The target was an aryl-sulfate sulfotransferase from Undibacter mobilis, or possibly one domain of it. Its site was a largely helical surface with both hydrophobic and charged side chains. The binder was a nanobody of 124 residues, numbered here sequentially rather than by an antibody scheme. All structures were computed, as was every judgment of whether binding rose, fell or held steady.

Target sequence: MNSAITKRSVLINGHKTSISLEDMFWHALKDIAAVQRVSATALLVQINQTRGATNLSSAVRQFVMAYYINLVSDLRKSLTPGARAA

Starting nanobody: QVQLQESGGGLVQAGGSLRLSCTVSGRPLSHAITGWFRQAAGKGREFVAAMIDMFPFNYHTDSVKGRFTISKDSAKNTMYLQMNSLKPEDTAVYYCAHIKPKRKGSKKEFIFNWGQGTQVTVSS

Co-folded model of the target and the binder:
Amino acid sequence: MNSAITKRSVLINGHKTSISLEDMFWHALKDIAAVQRVSATALLVQINQTRGATNLSSAVRQFVMAYYINLVSDLRKSLTPGARAA
Amino acid sequence: QVQLQESGGGLVQAGGSLRLSCTVSGRPLSHAITGWFRQAAGKGREFVAAMIDMFPFNYHTDSVKGRFTISKDSAKNTMYLQMNSLKPEDTAVYYCAHIKPKRKGSKKEFIFNWGQGTQVTVSS
Repeated sequence: MNSAITKRSVLINGHKTSISLEDMFWHALKDIAAVQRVSATALLVQINQTRGATNLSSAVRQFVMAYYINLVSDLRKSLTPGARAA
Repeated sequence: QVQLQESGGGLVQAGGSLRLSCTVSGRPLSHAITGWFRQAAGKGREFVAAMIDMFPFNYHTDSVKGRFTISKDSAKNTMYLQMNSLKPEDTAVYYCAHIKPKRKGSKKEFIFNWGQGTQVTVSS
């Protein structure tokens, strides 16, 4: 699977910054923001604050992947009969 | 609002195969969890399989693992459940569902939007 990387300018805490993301990750970021009822910019600010040495584009990819991994894990737990019994 | 329509159910002999389809209207499958559930007569609705489009996250319940495969055709907004090596125990009404999390304050709760269901009957 190939996804084109698109360079985008975003504003984080008054500073322009460049982010290079495949469209799938950009769209996923916006979807997550919508589910959480925050702006995509607000979500980027949160990711930027916690990224440490990781560049912003990589931090966004990691955030998106972690979000969906955890979502699937949470769904599995909510559907497992053993979890219900505990 | 998301609307789902299942098709492909029917009567099949044990050991046979069926492919169920779930067509989603009103929203693409690109970021939602979609899944298959089944309900046998006199029993509760149980999870069968789920996926998230765009990501390699497929999950199947143990009793169907290796026999059932979930997949998607993005051009048709259609999710499939390929059911092989069918057993009489697989007899049930099969439902597809669009599954989304509640707001972040309810981390372990989900909202299900169900289709109408399609009957699968596996005869001996």

At the outset, the binder's CDR2 loop lay against target M24, F25, A28 and the stretch from V64 to R76. CDR1 reached target D31, L71 and L75, CDR3 ran from V35 across to S78, and the framework touched L79. Each mutant was made from the best design so far, the incumbent, and compared with it.

The first mutant changed M to S at position 54 and F to L at position 55 in CDR2, with K to V at position 100 and K to R at position 102 in CDR3. It was flagged as probably tighter and became the incumbent. The pose shifted, and S54 traded methionine's contact with target M24 for a hydrogen bond to D31. L55 kept target M24, A28, V64 and Y68 but released F25 and M65. Neither CDR3 position made steady contact before or after, and no replacement could be credited alone.

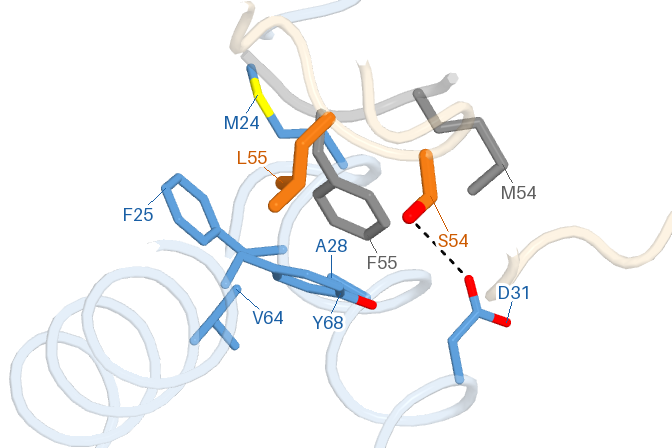
Replacements at 54 and 55 near target M24, A28, D31 and Y68, with the old binder laid onto the new pose (old side chains gray, new orange, target blue). The close-ups each come from a single predicted structure, whose polar contacts are dashed; a bond that most other predictions lack is treated as absent in the text.

Changing L to A at position 55 and Y to F at position 59 rendered the binder neither more nor less potent in prediction, and the incumbent stayed. The short A55 reached only target Y68, while binder F57 picked up F25, V64 and M65, perhaps compensating. F59 lost tyrosine's hydrogen bond to target R76 and lay against Y68, I69 and V72.

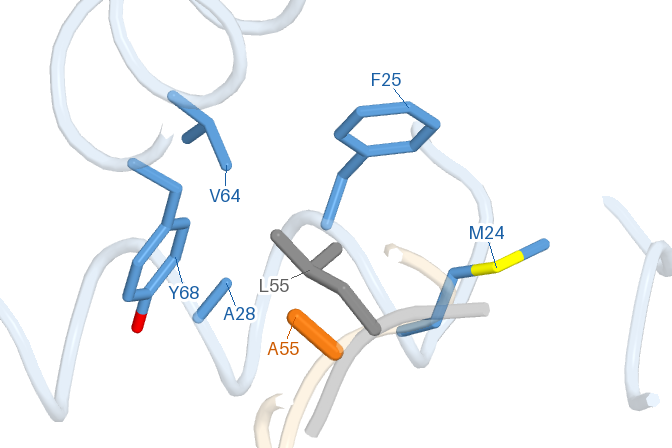
L to A at position 55, beside target M24, F25, A28, V64 and Y68.

Next came S to R at position 54, L to M at position 55, P to L at position 56 and F to G at position 110: a far worse predicted binder. No reliable pose emerged. In the incumbent, the three CDR2 residues met the target around M24 and D31, and F110 covered L71, D74, L75 and S78. Glycine could not supply that cover, though the blame could not be apportioned.

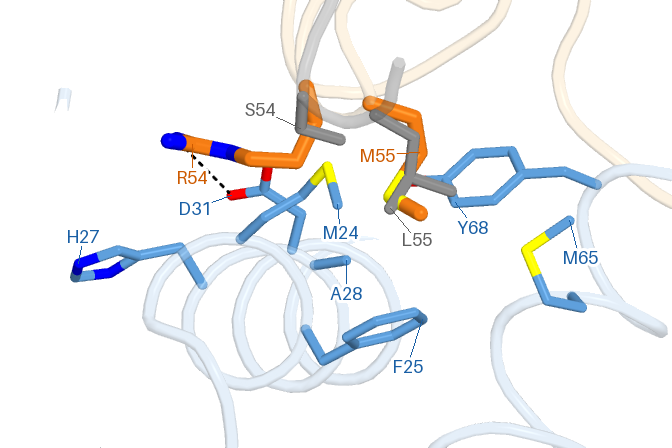
Replacements at 54 and 55, with target M24, F25, A28, D31 and Y68.

A mutant with S to R at position 30, in CDR1, and F to D at position 110 was probably looser than the incumbent. R30 turned serine's hydrogen bond to target D31 into a salt bridge. D110, however, only grazed target L75 and R84, and binder K108 lost its salt bridge to D74. A carboxylate seemed a poor substitute for a ring beside leucines and another acid.

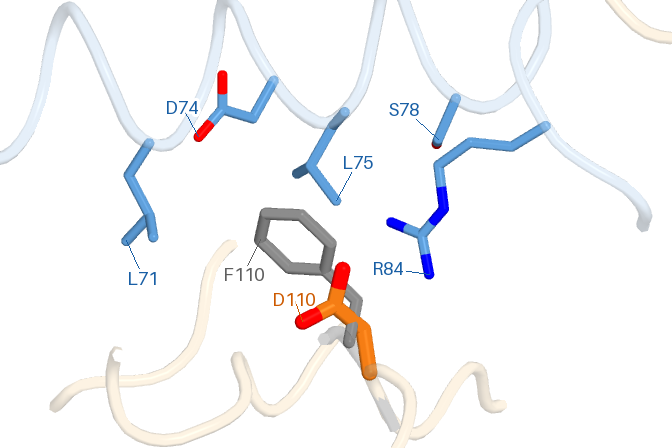
F to D at position 110, with target L71, D74, L75, S78 and R84.

Replacing I with N at position 99 and F with Y at position 112 rendered the binder far less potent in the model. Both original CDR3 residues had rested on target L75, and F112 on L79 too. The mutant could not be placed with confidence, plausibly because it brought polar groups to these leucines.

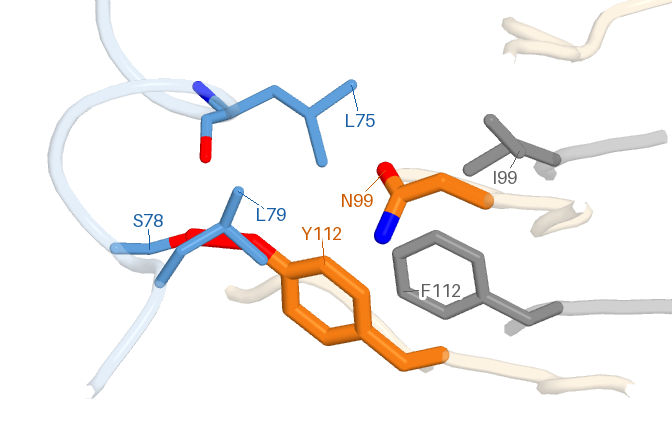
Replacements at 99 and 112, near target L75, S78 and L79.

Then came I to E at position 52 with P to G at position 56: a worse binder by computation. I52 had leaned on target Y68, and P56 on M1 and M24. With no dependable pose to inspect, a charge against the aromatic ring and a more flexible CDR2 were both possible causes.

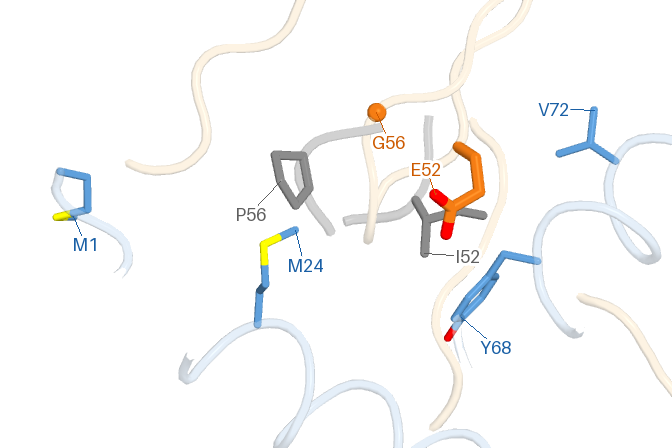
Replacements at 52 and 56, with target M1, M24, Y68 and V72.

The pairing of H to I at position 31 and I to D at position 52 was flagged as probably far looser. H31 had touched target D31 and V35, but the mutant's contacts could not be established. This second acid at 52 suggested that the surface at target Y68 disfavored negative charge, although neither acid was tested alone.

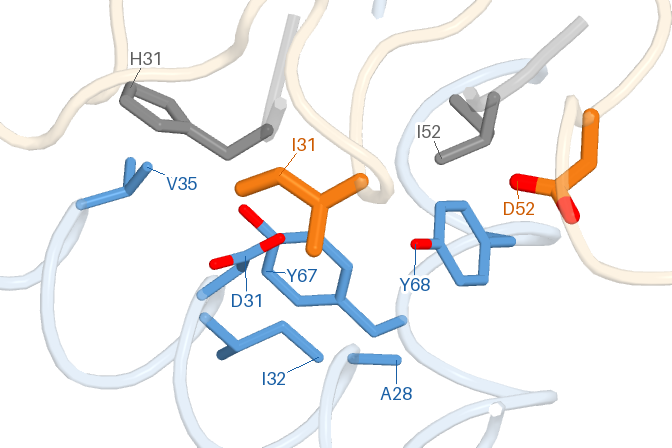
Replacements at 31 and 52, with target A28, D31, V35 and Y68.

Changing S to N at position 54 and F to D at position 110 left the binder less potent, as modelled. N54 gave up the hydrogen bond to target D31 and scarcely reached M24. D110 kept only target L75, and the salt bridge from binder K108 to D74 vanished again. The recurrence strengthened the case for an aromatic ring at 110.

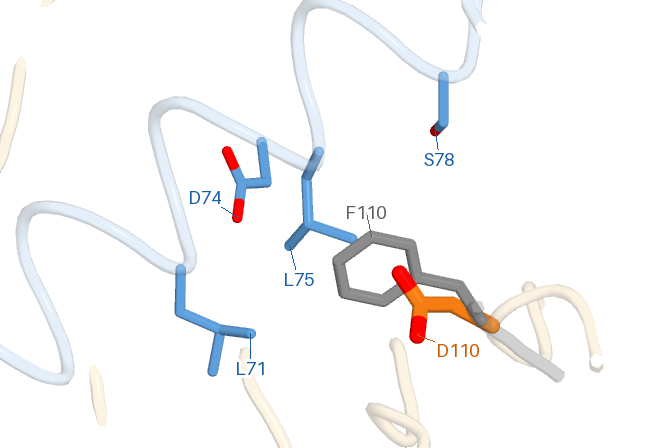
F to D at position 110, beside target L71, D74, L75 and S78.

Another mutant carried I to Q at position 33 and P to L at position 56: a much worse predicted binder. It yielded no trustworthy pose. I33 in CDR1 had fitted against target L71 and L75, unpromising partners for an amide. Yet every mutant lacking P56 had also lost ground, so either replacement might have been responsible.

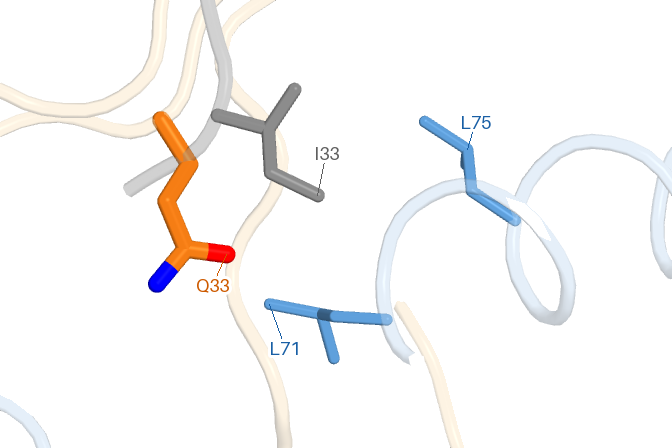
I to Q at position 33 near target L71 and L75, with the mutant laid onto the earlier design's pose.

On its own, Y to F at position 59 was judged probably tighter, and this mutant became the incumbent. Without the hydroxyl, the ring left target R76 and settled on Y68, I69 and V72, while framework T61 took up hydrogen bonding to R76. Nonpolar packing had apparently been gained without leaving the arginine unpartnered. In hindsight, alanine at 55 had probably cancelled this benefit in the second mutant.

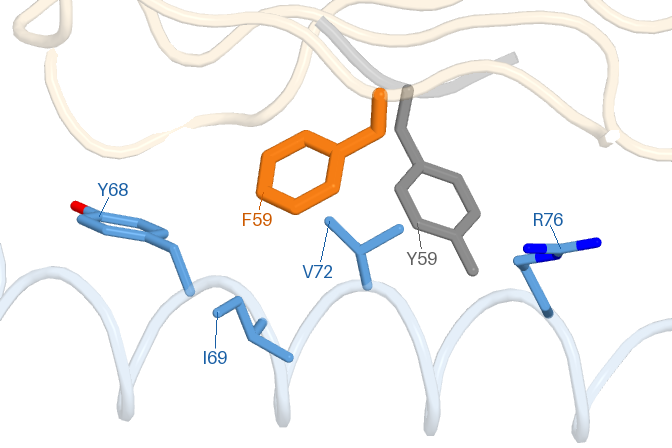
Y to F at position 59, with target Y68, I69, V72 and R76.

Replacing I with L at position 52 and F with Y at position 112 lowered the predicted potency. L52 still touched target Y68, but binder F59 slipped off Y68 and I69. Y112 kept target L79 and formed a hydrogen bond to S78, while losing L75. Even these conservative replacements seemed to cost more in packing than the new bond returned.

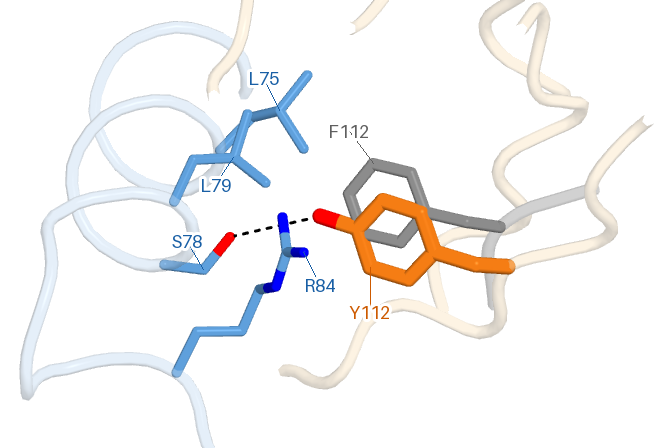
F to Y at position 112, with target L75, S78, L79 and R84.

Next were H to L at position 31 and E to Y at position 109: a better predicted binder, and the new incumbent. L31 met target D31 and V35 as histidine had. E109 had lacked a steady partner, whereas Y109 lay against target L71 and D74 and hydrogen-bonded to the latter. Binder K104 took over the salt bridge to D74 from K108, which also left L71. Exchanging an acid for a donor near D74 offered a likely explanation, though it was not isolated.

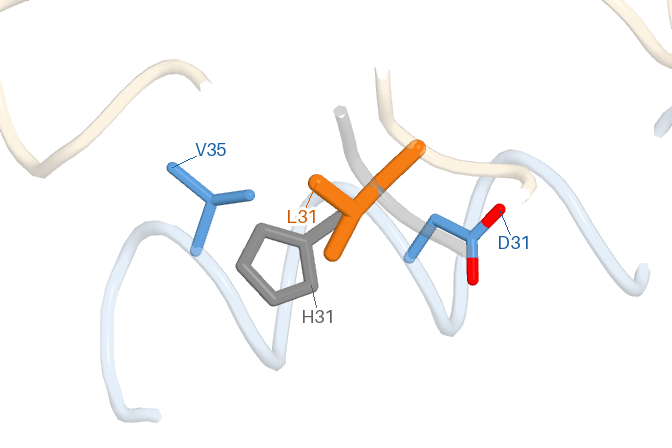
H to L at position 31, beside target D31 and V35.

A mutant with F to E at position 57 and F to Y at position 112 was probably far looser than the incumbent. F57 in CDR2 had covered target V64, M65 and Y68; glutamate held none of them, and neighboring L55 and F59 shed contacts too. Y112 again lost target L75. The ring at 57 appeared to support the packing of its whole loop.

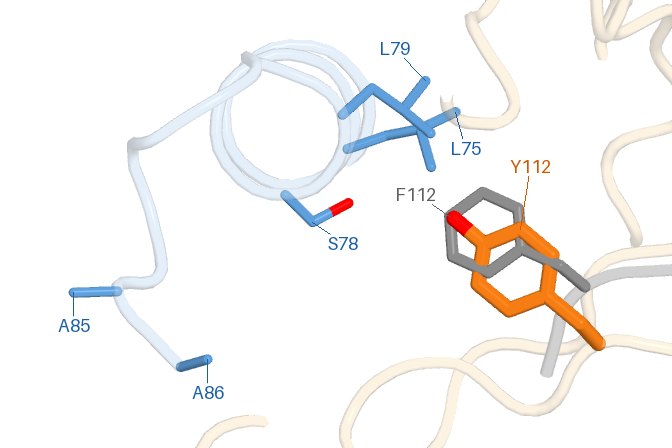
F to Y at position 112, with target L75, S78, L79, A85 and A86.

Changing S to Y at position 54 and L to V at position 55 rendered the binder much less potent in prediction. Serine by then only brushed target M24, whereas Y54 engaged M24 and A28 and hydrogen-bonded to D31. But V55 lost target M24, F25 and A28, keeping only Y68, and binder F59 left Y68 and I69. Like alanine, valine seemed too short, although the bulky tyrosine might also have displaced the loop.

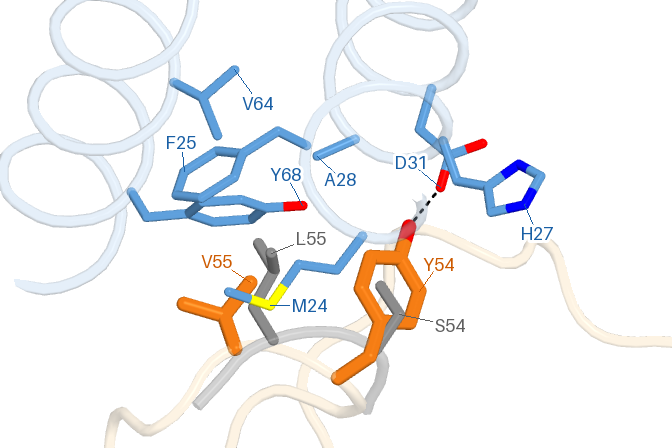
Replacements at 54 and 55, with target M24, F25, A28, D31 and Y68.

Then came F to L at position 59, K to P at position 104, Y to M at position 109 and F to D at position 112: a far worse binder by computation. No credible pose was found. The replacements removed the charge and hydroxyl that had bonded to target D74, took a ring from the V72 patch, and put an acid where L75 and L79 had been covered. Their separate costs remained unknown.

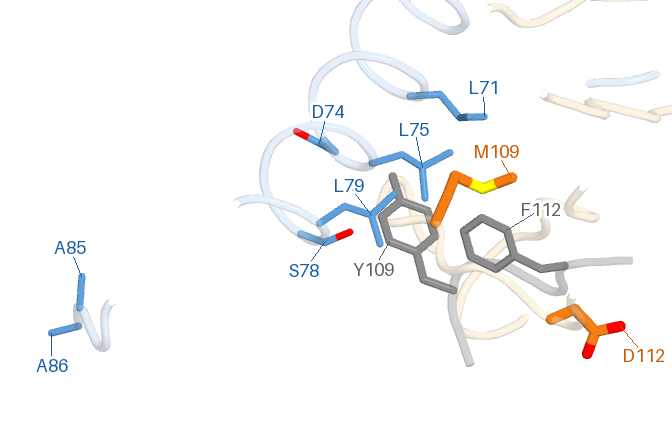
Replacements at 109 and 112, with target L71, D74, L75 and L79.

The lone replacement of K with R at position 104 was probably indistinguishable from the incumbent, which was retained. Arginine preserved the salt bridge to target D74, suggesting that either long, basic side chain would serve.

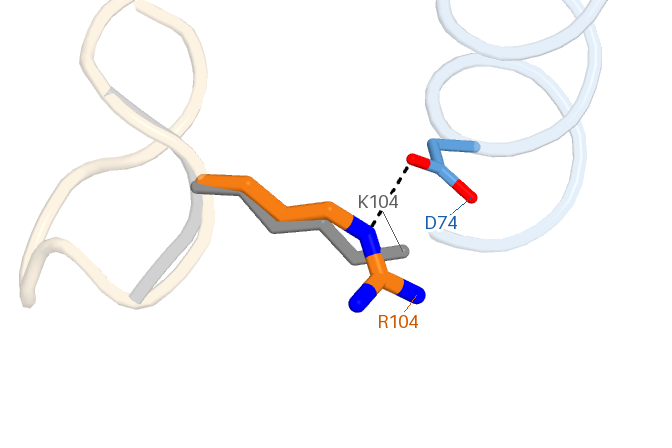
K to R at position 104, beside target D74.

Changing S to G at position 30 and F to R at position 59 rendered the binder more potent in prediction, and both were kept. G30 lost the hydrogen bond to target D31, and R59 held V72 but not Y68 or I69. Elsewhere, binder L31 gained target Y68, S54 hydrogen-bonded to it, and F57 reached I69, while L55 left A28 and P56 left M24. The replaced residues' own contacts did not explain the gain, which may have come from their neighbors resettling.

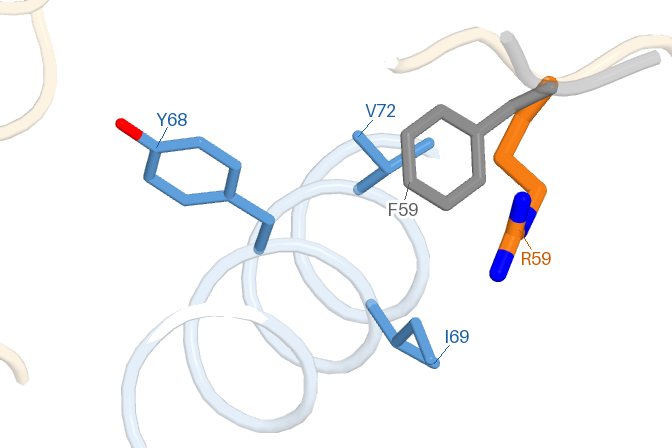
F to R at position 59, with target Y68, I69 and V72.

That mutant was the best overall, with a confidently modelled interface and far better predicted binding than the start. It carried G30, L31, S54, L55, R59, V100, R102 and Y109.

Final nanobody: QVQLQESGGGLVQAGGSLRLSCTVSGRPLGLAITGWFRQAAGKGREFVAAMIDSLPFNRHTDSVKGRFTISKDSAKNTMYLQMNSLKPEDTAVYYCAHIVPRRKGSKKYFIFNWGQGTQVTVSS

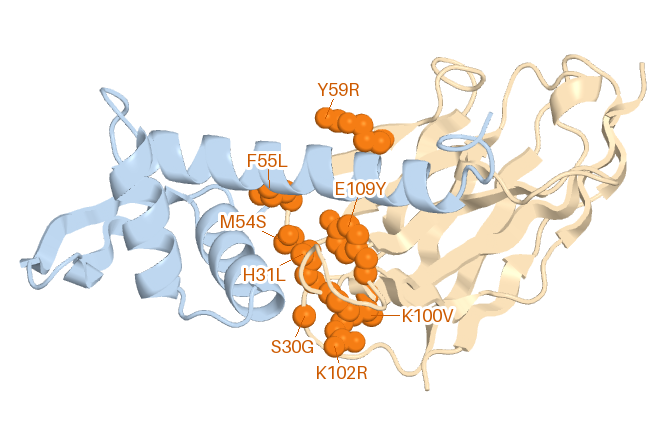
The final complex, with the target pale blue, the binder pale orange and side chains that differ from the start as orange spheres.

The predictions favored a hydrophobic core on the binder. I33, I99, F110 and F112 covered the target's L71, L75 and L79, assisted by framework F37. I52, L55 and F57 served the patch from target M24 and F25 to Y68 and I69, where position 55 seemed to need leucine's reach and 57 an aromatic ring.

Around that core, the favored designs met target D74 with tyrosine at 109 and a basic residue at 104, and target R76 with T61. They had leucine at 31, a small serine at 54, and phenylalanine or, alongside G30, arginine at 59. The replacements to avoid, though judged mostly in combination, were acids at 52, 57, 110 or 112, amides at 33 or 99, tyrosine at 112, shorter side chains at 55 and loss of P56. New hydrogen bonds or salt bridges did not rescue predicted binding when core packing was lost.